# Building an Antibody Interface Around W18 on an Acidic Face

W18 was the landmark of this site: a tryptophan in a loop, offering a broad aromatic surface among many acids (E13, E16, E19, D21, D24, D58, D63 and E102). It belonged to the target, a (2Fe-2S)-binding protein from *Rhodococcus oxybenzonivorans*. The binder was an antibody Fv. Its residues carry the prefix H: (heavy chain) or L: (light chain), target residues carry none, and numbering runs sequentially along each chain.

Target sequence: MSHVEDGWADALELGELWEGDIIDVELHGEQILLVHHVGGEILAFQGMCPHQEVLLADGNWNDESGVLECPGHHWQFDMRTGNGLNPTGCRLYRFPVRVADEQIQVGIPSDGVRHHNRANDS

Starting binder: VH: EVQLVQSGAEVKKPGESLKISCKGSGYSFRHSEDGWVRQMPGKGLEWMGIIHLGRGHARYSPSFQGQVTISADKSISTAYLQWSSLKASDTAMYYCARFDPYTKRFDFWGQGTLVTVSS VL: DIQMTQSPSSLSASVGDRVTITCRASQSISHYLNWYQQKPGKAPKLLIYAADKLQSGVPSRFSGSGSGTDFTLTISSLQPEDFATYYCQQYLKLPLTFGQGTKVEVK

In silico complex, binder last:
Amino acid sequence: MSHVEDGWADALELGELWEGDIIDVELHGEQILLVHHVGGEILAFQGMCPHQEVLLADGNWNDESGVLECPGHHWQFDMRTGNGLNPTGCRLYRFPVRVADEQIQVGIPSDGVRHHNRANDS
Amino acid sequence: EVQLVQSGAEVKKPGESLKISCKGSGYSFRHSEDGWVRQMPGKGLEWMGIIHLGRGHARYSPSFQGQVTISADKSISTAYLQWSSLKASDTAMYYCARFDPYTKRFDFWGQGTLVTVSS
Amino acid sequence: DIQMTQSPSSLSASVGDRVTITCRASQSISHYLNWYQQKPGKAPKLLIYAADKLQSGVPSRFSGSGSGTDFTLTISSLQPEDFATYYCQQYLKLPLTFGQGTKVEVK
């Protein structure tokens, strides 16, 4: 069970997500995709593809380029920014992330609204 | 029950290609990874690489990068290790093992595939 | 790369003995360490994960301890089926690395 404190939920320990890997988790009803980029940056996104409701974690991941290709219709996203590359103009919702005491934690909105990725819009 | 069943022993000559397999059952292929581990005769264990079975994303030990290819076919729950040109120094036991990407451990192992490369 | 060094390389013991094997990492790996057992002609088997947690189905005579750079696997009362080679393995980061192994032989 994830421990939530001040809007933060425990996702994984730092050593459980290596550089260059992605993993999906579900925290408090949110589908979350974690990315540990080469170079050390850890980011979190809404894990549901904006075009079709399929999991981004099932897509084709290239850790060198940082590009994730959705399994549905092969939409491509720059996972350092969350922006669509093909097609452009779509955008992944980003959750806040922090590491405390070797624990990766994700900021979960408490507004009662599920935050979706945007299929169109900048 | 979780099982990993590897293809049978191979006797090959230097320069030949080879693809060995590891068929998994009893677990979710989507949420698992398979690792490949080499054990040279009389020696310890060496991690070769790992592949996420759902995504096909492979990561290699620097010692094996460019020397082997790790791949998977999720339609038949099978991971592969392959060489384009075998060397005598590739003679070893090769294990596949299921890796839990959430807890980072090799919790189930195949029986091993003995590969012998000699003239 | 993180090197893992085991001690001793081999040891001789009798059934009932308390056996201790050590593993040292070249840098701190916190608790990100697994222990495996391998019997001759068999695949390795996971015993301990996260330094001190017992894998399901592993007898309680096995225990792990340590954090940082120094780790210990203990067999409290050696049984006939425990004569094997034991490997530590760090998982803090890639590449995954094993210790060179410790062979436990019958005295």

Structures and outcomes alike were computed; no binding was measured.

In the starting model, H:F99, L:L94 and L:L96 lay against W18, H:R59 formed a salt bridge with D21, and H:Y102 reached I23 and D24. Each trial below altered the best design so far, called the parent.

## Trial 1: H:R55Y/H:H57N/L:Y32F

H:R55 and H:H57 sat in CDR-H2. The arginine lay against I22, D58 and G59 and hydrogen-bonded to the backbone of A57; the histidine touched W61 and D63, with a hydrogen bond to D63. In CDR-L1, L:Y32 contacted E13 and G15 and hydrogen-bonded to both.

Annotation for the binder: H:R55Y/H:H57N/L:Y32F was predicted to make it bind the target better. This design became the parent.

H:Y55 now hydrogen-bonded to D21 and the backbone of I22 while resting on I22 and W61. H:N57 kept its hydrogen bond to D63, and L:F32 kept E13 and G15 without the hydrogen bonds. A plausible reason is that tyrosine paired an aromatic surface with polar contacts, though the three replacements were not separated.

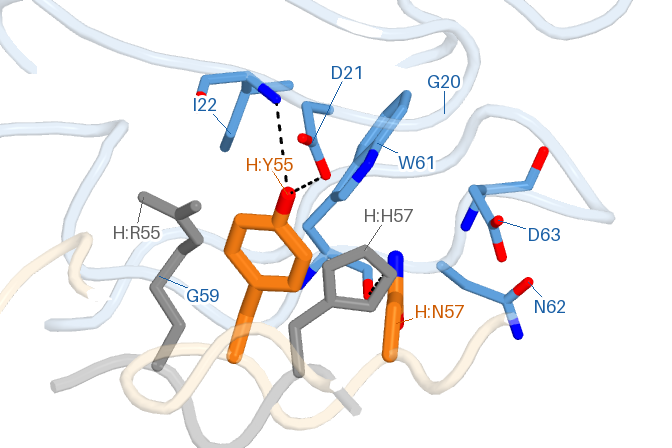
H:R55Y and H:H57N, with the old side chains in gray, the new ones in orange and target residues including D21, I22, W61 and D63 in blue. These views use one predicted model apiece and draw its polar contacts as dashes; some don't hold up in repeat predictions, and the text doesn't count them.

## Trial 2: H:Y55F/H:Y102F/L:Y91W

H:Y55 carried the contacts just described. In CDR-H3, H:Y102 touched I23 and hydrogen-bonded to the backbone of D24. In CDR-L3, L:Y91 used its own backbone to hydrogen-bond to W18.

The H:Y55F/H:Y102F/L:Y91W variant should bind the target less tightly than the parent, according to the model. The parent stayed.

H:F55 still covered I22 and W61 and added N60, but lost both hydrogen bonds. H:F102 kept only I23. L:W91 retained its backbone bond, which did not depend on the side chain. The loss of two polar hydroxyls may have contributed, but no single replacement can be blamed.

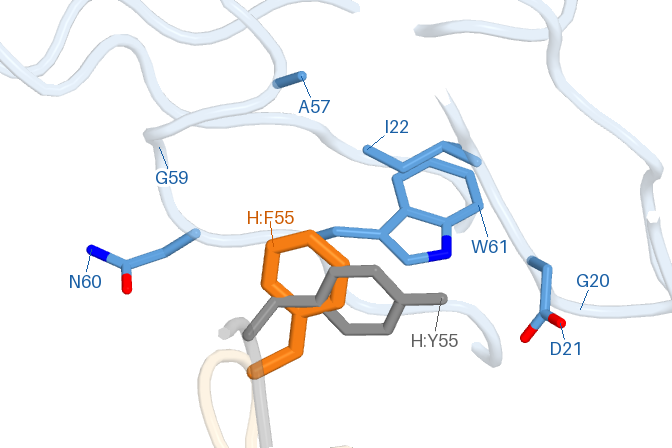
H:Y55F near target residues including D21, I22, N60 and W61.

## Trial 3: H:S28M/H:P101Y

H:S28, in CDR-H1, had no steady contact with the target. H:P101, in CDR-H3, rested on I23.

Once H:S28M/H:P101Y was made, the predicted interaction with the target was strengthened. This design became the new parent.

H:Y101 reached much further than the proline: it lay against L17, D21 and I23 and hydrogen-bonded to D21 and the backbone of W18. H:M28 still touched nothing steadily. The larger, partly polar tyrosine probably accounts for the gain, although H:P101Y was never tried without H:S28M.

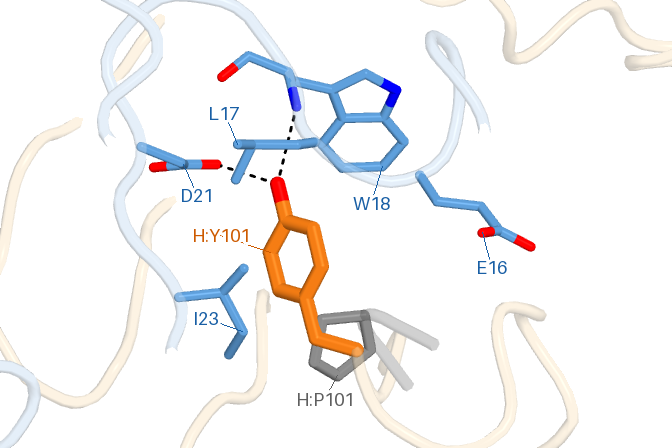
H:P101Y near target residues E16, L17, W18, D21 and I23.

## Trial 4: H:R30L/H:Y102T/L:L96G

H:R30, in CDR-H1, formed salt bridges with D24 and D58. H:Y102 touched I23 and hydrogen-bonded to D24, while L:L96, in CDR-L3, lay against W18.

If H:R30L/H:Y102T/L:L96G is applied to the binder, binding is predicted to go down, and by a large margin. The parent stayed.

None of the three new side chains kept a steady contact. The design had given up positive charge near two acids and cover over both I23 and W18, a likely combined cause, though the shares are unknown.

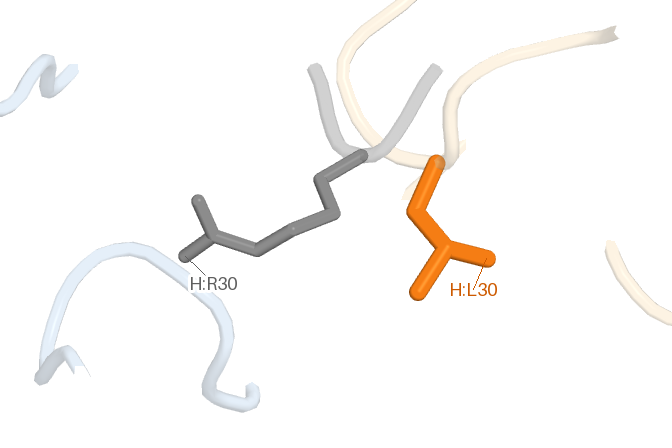
H:R30L, with the old binder laid onto the new pose; no target residue is close enough to be drawn.

## Trial 5: H:N57R/H:Y102R

H:N57 lay against D63. H:Y102 again contacted I23 and hydrogen-bonded to D24.

Model output for H:N57R/H:Y102R: severely impaired binding to the target. The parent stayed.

H:R57 did gain a salt bridge with D63. H:R102 kept I23 but lost the hydrogen bond to D24, and H:Y101 no longer rested on D21. Placing a charged side chain against apolar I23 may have been costly, but the contacts do not fully explain so large a predicted drop.

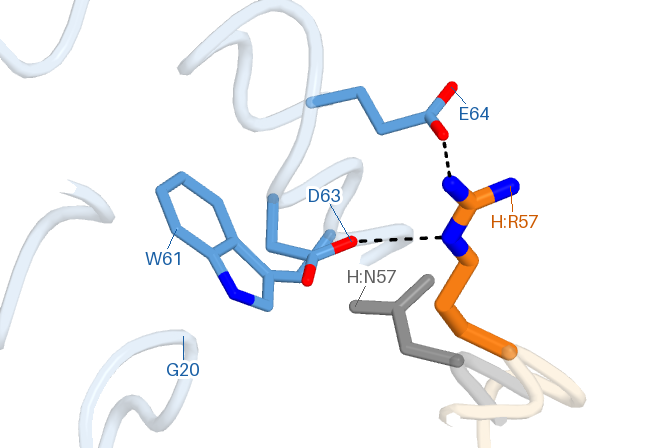
H:N57R near target residues G20, W61, D63 and E64.

## Trial 6: H:E33F/H:Y55N

H:E33, in CDR-H1, sat close to D21, a pairing of like charges. H:Y55 hydrogen-bonded to D21 and the backbone of I22 and lay against D21 and W61.

Annotation for the binder: H:E33F/H:Y55N was predicted to make it bind the target much worse. The parent stayed.

H:F33 removed the like charge but found no steady contact of its own. H:N55 kept only W61. The smaller, non-aromatic side chain at position 55 is a reasonable suspect, though the pair was tested together.

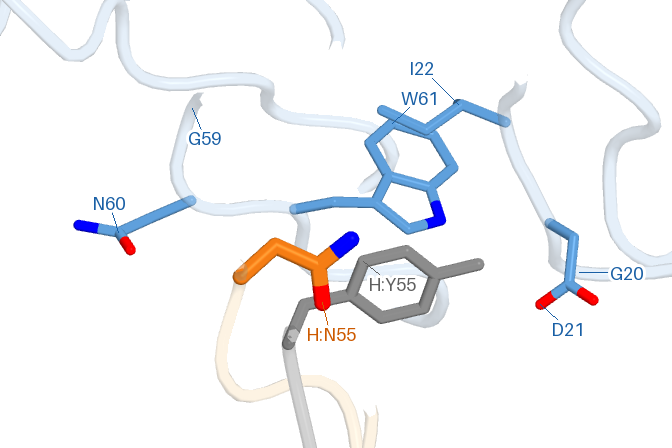
H:Y55N near target residues including D21, I22, N60 and W61.

## Trial 7: H:Y55S/L:F32V

H:Y55 held the same contacts as in the previous trial, and L:F32 lay against E13 and G15.

The H:Y55S/L:F32V variant should bind the target far less tightly than the parent, by the model's estimate. The parent stayed.

The model could not place this complex reliably, so no new contacts can be read from it. Both replacements swapped an aromatic ring for a smaller side chain, which may have left too little to hold the interface, but their effects cannot be divided.

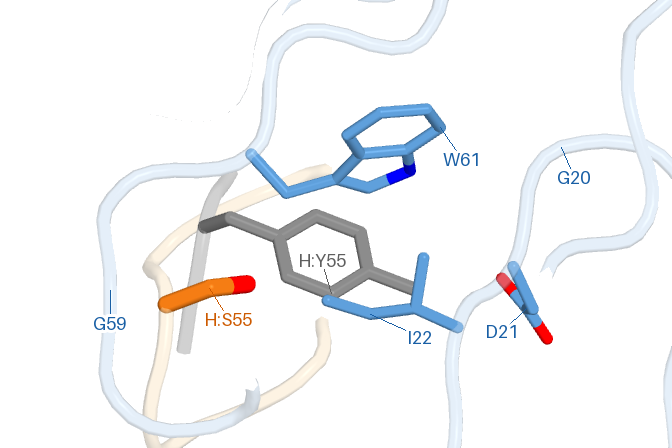
H:Y55S near target residues G20, D21, I22, G59 and W61.

## Trial 8: H:R59L

H:R59, in CDR-H2, formed a salt bridge with D21 and hydrogen-bonded to the backbone of E19.

Once H:R59L was made, the predicted interaction with the target was badly undermined. The parent stayed.

H:L59 had no steady target contact. Because this was the only replacement, the predicted loss belongs to it. Leucine cannot carry the positive charge that arginine set against D21, which is the likely reason.

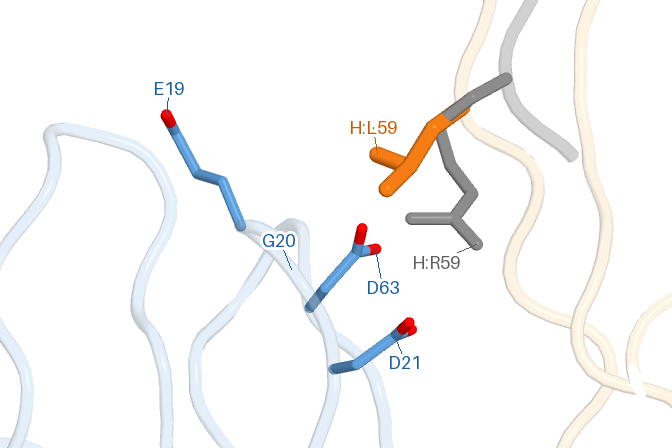
H:R59L near target residues E19, G20, D21 and D63.

## Trial 9: H:Y102I

H:Y102 touched I23 and hydrogen-bonded to D24.

If H:Y102I is applied to the binder, binding is predicted to go up. This design became the new parent.

H:I102 kept I23 and gave up the hydrogen bond to D24; elsewhere, L:F32 gained contact with E102. As a lone replacement, this one owns its result. An apolar side chain suits apolar I23, but the tyrosine had touched I23 too, so the contacts explain the gain only in part.

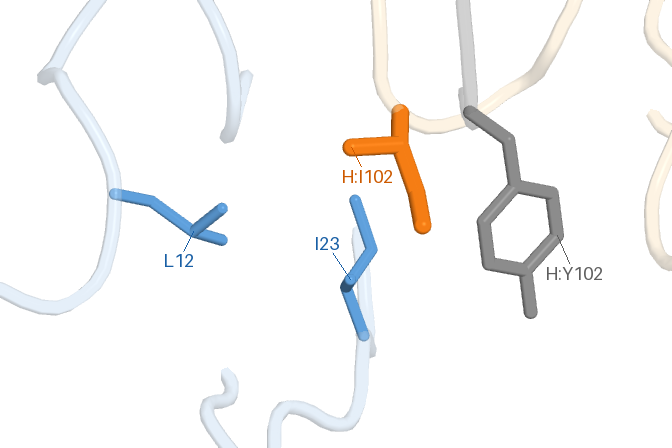
H:Y102I near target residues L12 and I23, with the old binder laid onto the new pose.

## Trial 10: H:K104I/L:L92V

H:K104, in CDR-H3, lay against E16 and W18 and formed a salt bridge with D21. L:L92, in CDR-L3, rested on L14.

Model output for H:K104I/L:L92V: severely impaired binding to the target. The parent stayed.

H:I104 kept only E16, and L:V92 had just fleeting contact with L14, G15 and W18. H:E33 and the heavy chain's own H:H31 picked up new contacts, evidently without compensating. Losing a positive charge amid acids probably hurt, although the valine may have added to it.

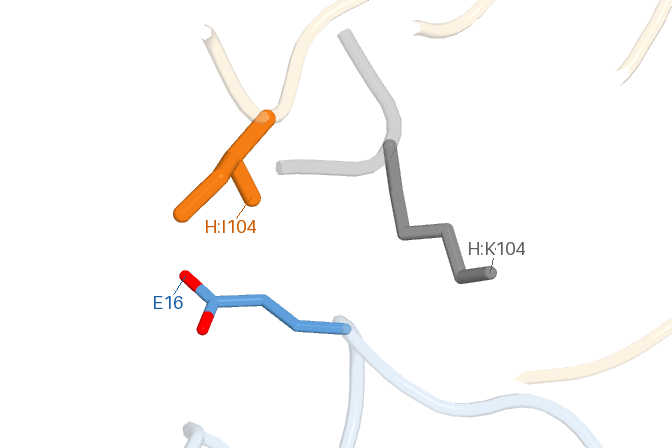
H:K104I near target residue E16, with the old binder laid onto the new pose.

## Trial 11: H:N57R/H:F99S/H:F106M

H:N57 hydrogen-bonded to the backbone of W61 and lay against D63. In CDR-H3, H:F99 rested on W18, and H:F106 made only marginal contact with it.

Annotation for the binder: H:N57R/H:F99S/H:F106M was predicted to make it bind the target worse. The parent stayed.

H:R57 formed salt bridges with D63 and E64, but H:S99 and H:M106 had no steady contact, and H:I102 came away from I23. Lost aromatic cover on W18 may have outweighed the new charge pairs.

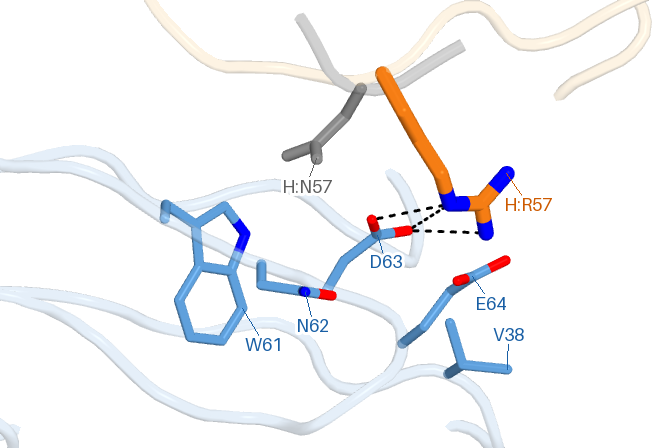
H:N57R near target residues V38, W61, N62, D63 and E64.

## Trial 12: H:E33F/H:I102K/L:L96M

H:E33 still sat near like-charged D21, H:I102 lay against I23, and L:L96 lay against W18.

The H:E33F/H:I102K/L:L96M variant should bind the target less tightly than the parent, according to the model. The parent stayed.

H:F33 now touched W18 and D21, and L:M96 kept W18. H:K102, however, had no steady contact. A charged lysine is a poor match for I23, which may explain the result, though the bundle leaves this unproven.

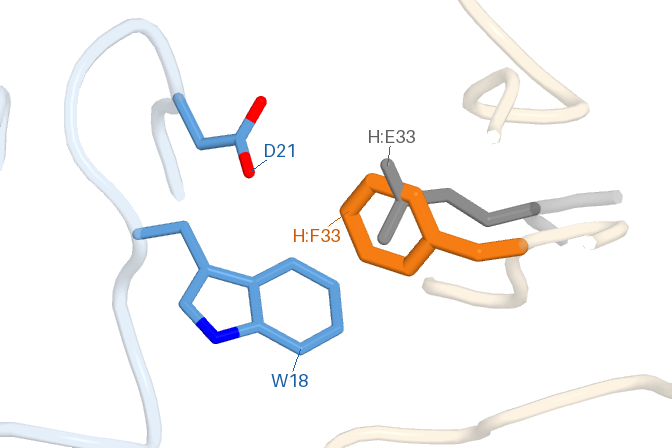
H:E33F near target residues W18 and D21.

## Trial 13: H:E33I/L:H31E

H:E33 was again close to D21. L:H31, in CDR-L1, hydrogen-bonded to E13 and lay against it.

Once H:E33I/L:H31E was made, the predicted interaction with the target was severely undermined. The parent stayed.

H:I33 found no steady contact, and L:E31 sat close to E13, acid beside acid. That repulsion is a likely contributor, but H:E33I was not tested apart from it.

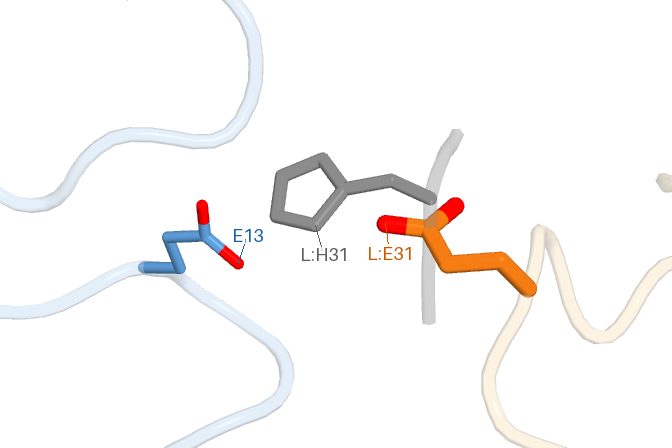
L:H31E near target residue E13.

## Trial 14: H:Y55N/H:Y101R/L:L94D

H:Y55 lay against I22, N60 and W61 and hydrogen-bonded to the backbone of A57. H:Y101 rested on D21 and I23 and hydrogen-bonded to the backbone of I22. L:L94 lay against W18.

If H:Y55N/H:Y101R/L:L94D is applied to the binder, binding is predicted to go down sharply. The parent stayed.

H:N55 lost all steady contact. H:R101 gained a salt bridge with D21 and kept the bond to I22's backbone but lost I23, while L:D94 still touched W18. The lost aromatic surface at positions 55 and 101 probably mattered more than the added charge pair.

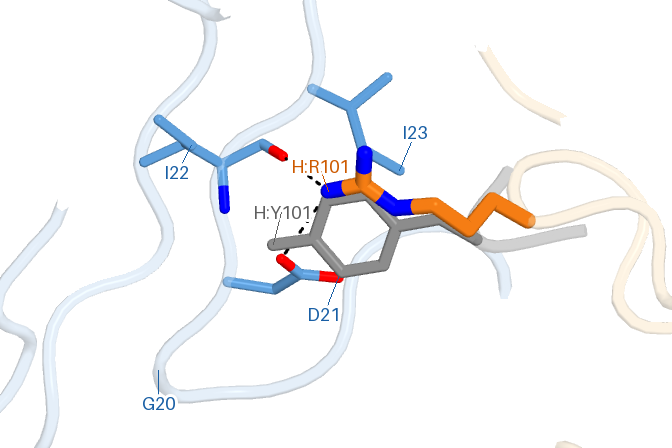
H:Y101R near target residues G20, D21, I22 and I23.

## The best design

The best design was the parent set in trial 9. It differed from the start by H:S28M, H:R55Y, H:H57N, H:P101Y, H:Y102I and L:Y32F, and was predicted to bind far better.

Final binder: VH: EVQLVQSGAEVKKPGESLKISCKGSGYMFRHSEDGWVRQMPGKGLEWMGIIHLGYGNARYSPSFQGQVTISADKSISTAYLQWSSLKASDTAMYYCARFDYITKRFDFWGQGTLVTVSS VL: DIQMTQSPSSLSASVGDRVTITCRASQSISHFLNWYQQKPGKAPKLLIYAADKLQSGVPSRFSGSGSGTDFTLTISSLQPEDFATYYCQQYLKLPLTFGQGTKVEVK

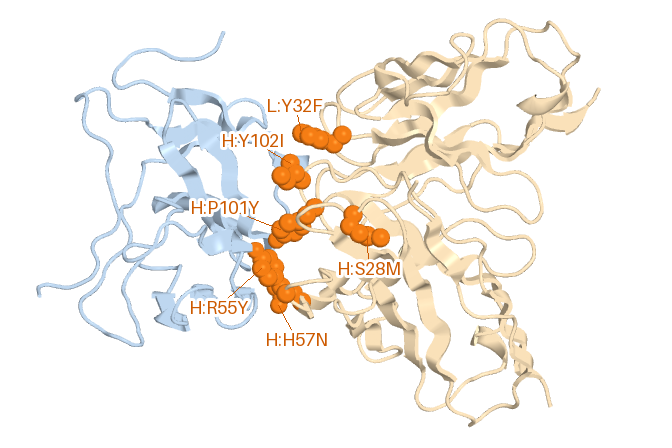
The whole final complex, target in pale blue and binder in pale orange, with the side chains that differ from the start as orange spheres.

## What this target wants from a binder

The predictions favor positive charge where the acids cluster. H:R59 has the clearest support, since losing it alone was predicted to be very costly. H:K104 and H:R30 fit the same pattern, though each was replaced only alongside others.

They also favor apolar and aromatic cover. W18 takes H:F99, L:L94 and L:L96; I23 takes H:I102, whose benefit was isolated, and H:Y101. At position 55, tyrosine appeared only in favored designs, while phenylalanine, asparagine and serine all arrived in poorer ones, always with company.

What to avoid is a charged side chain facing I23 from position 102, a new acid near E13, and small replacements at position 55. Extra salt bridges are no guarantee: H:R57 and H:R101 formed them in designs predicted to be worse. Nor is removing H:E33 a safe bet, despite its closeness to D21, because every set that did so was predicted to lose binding.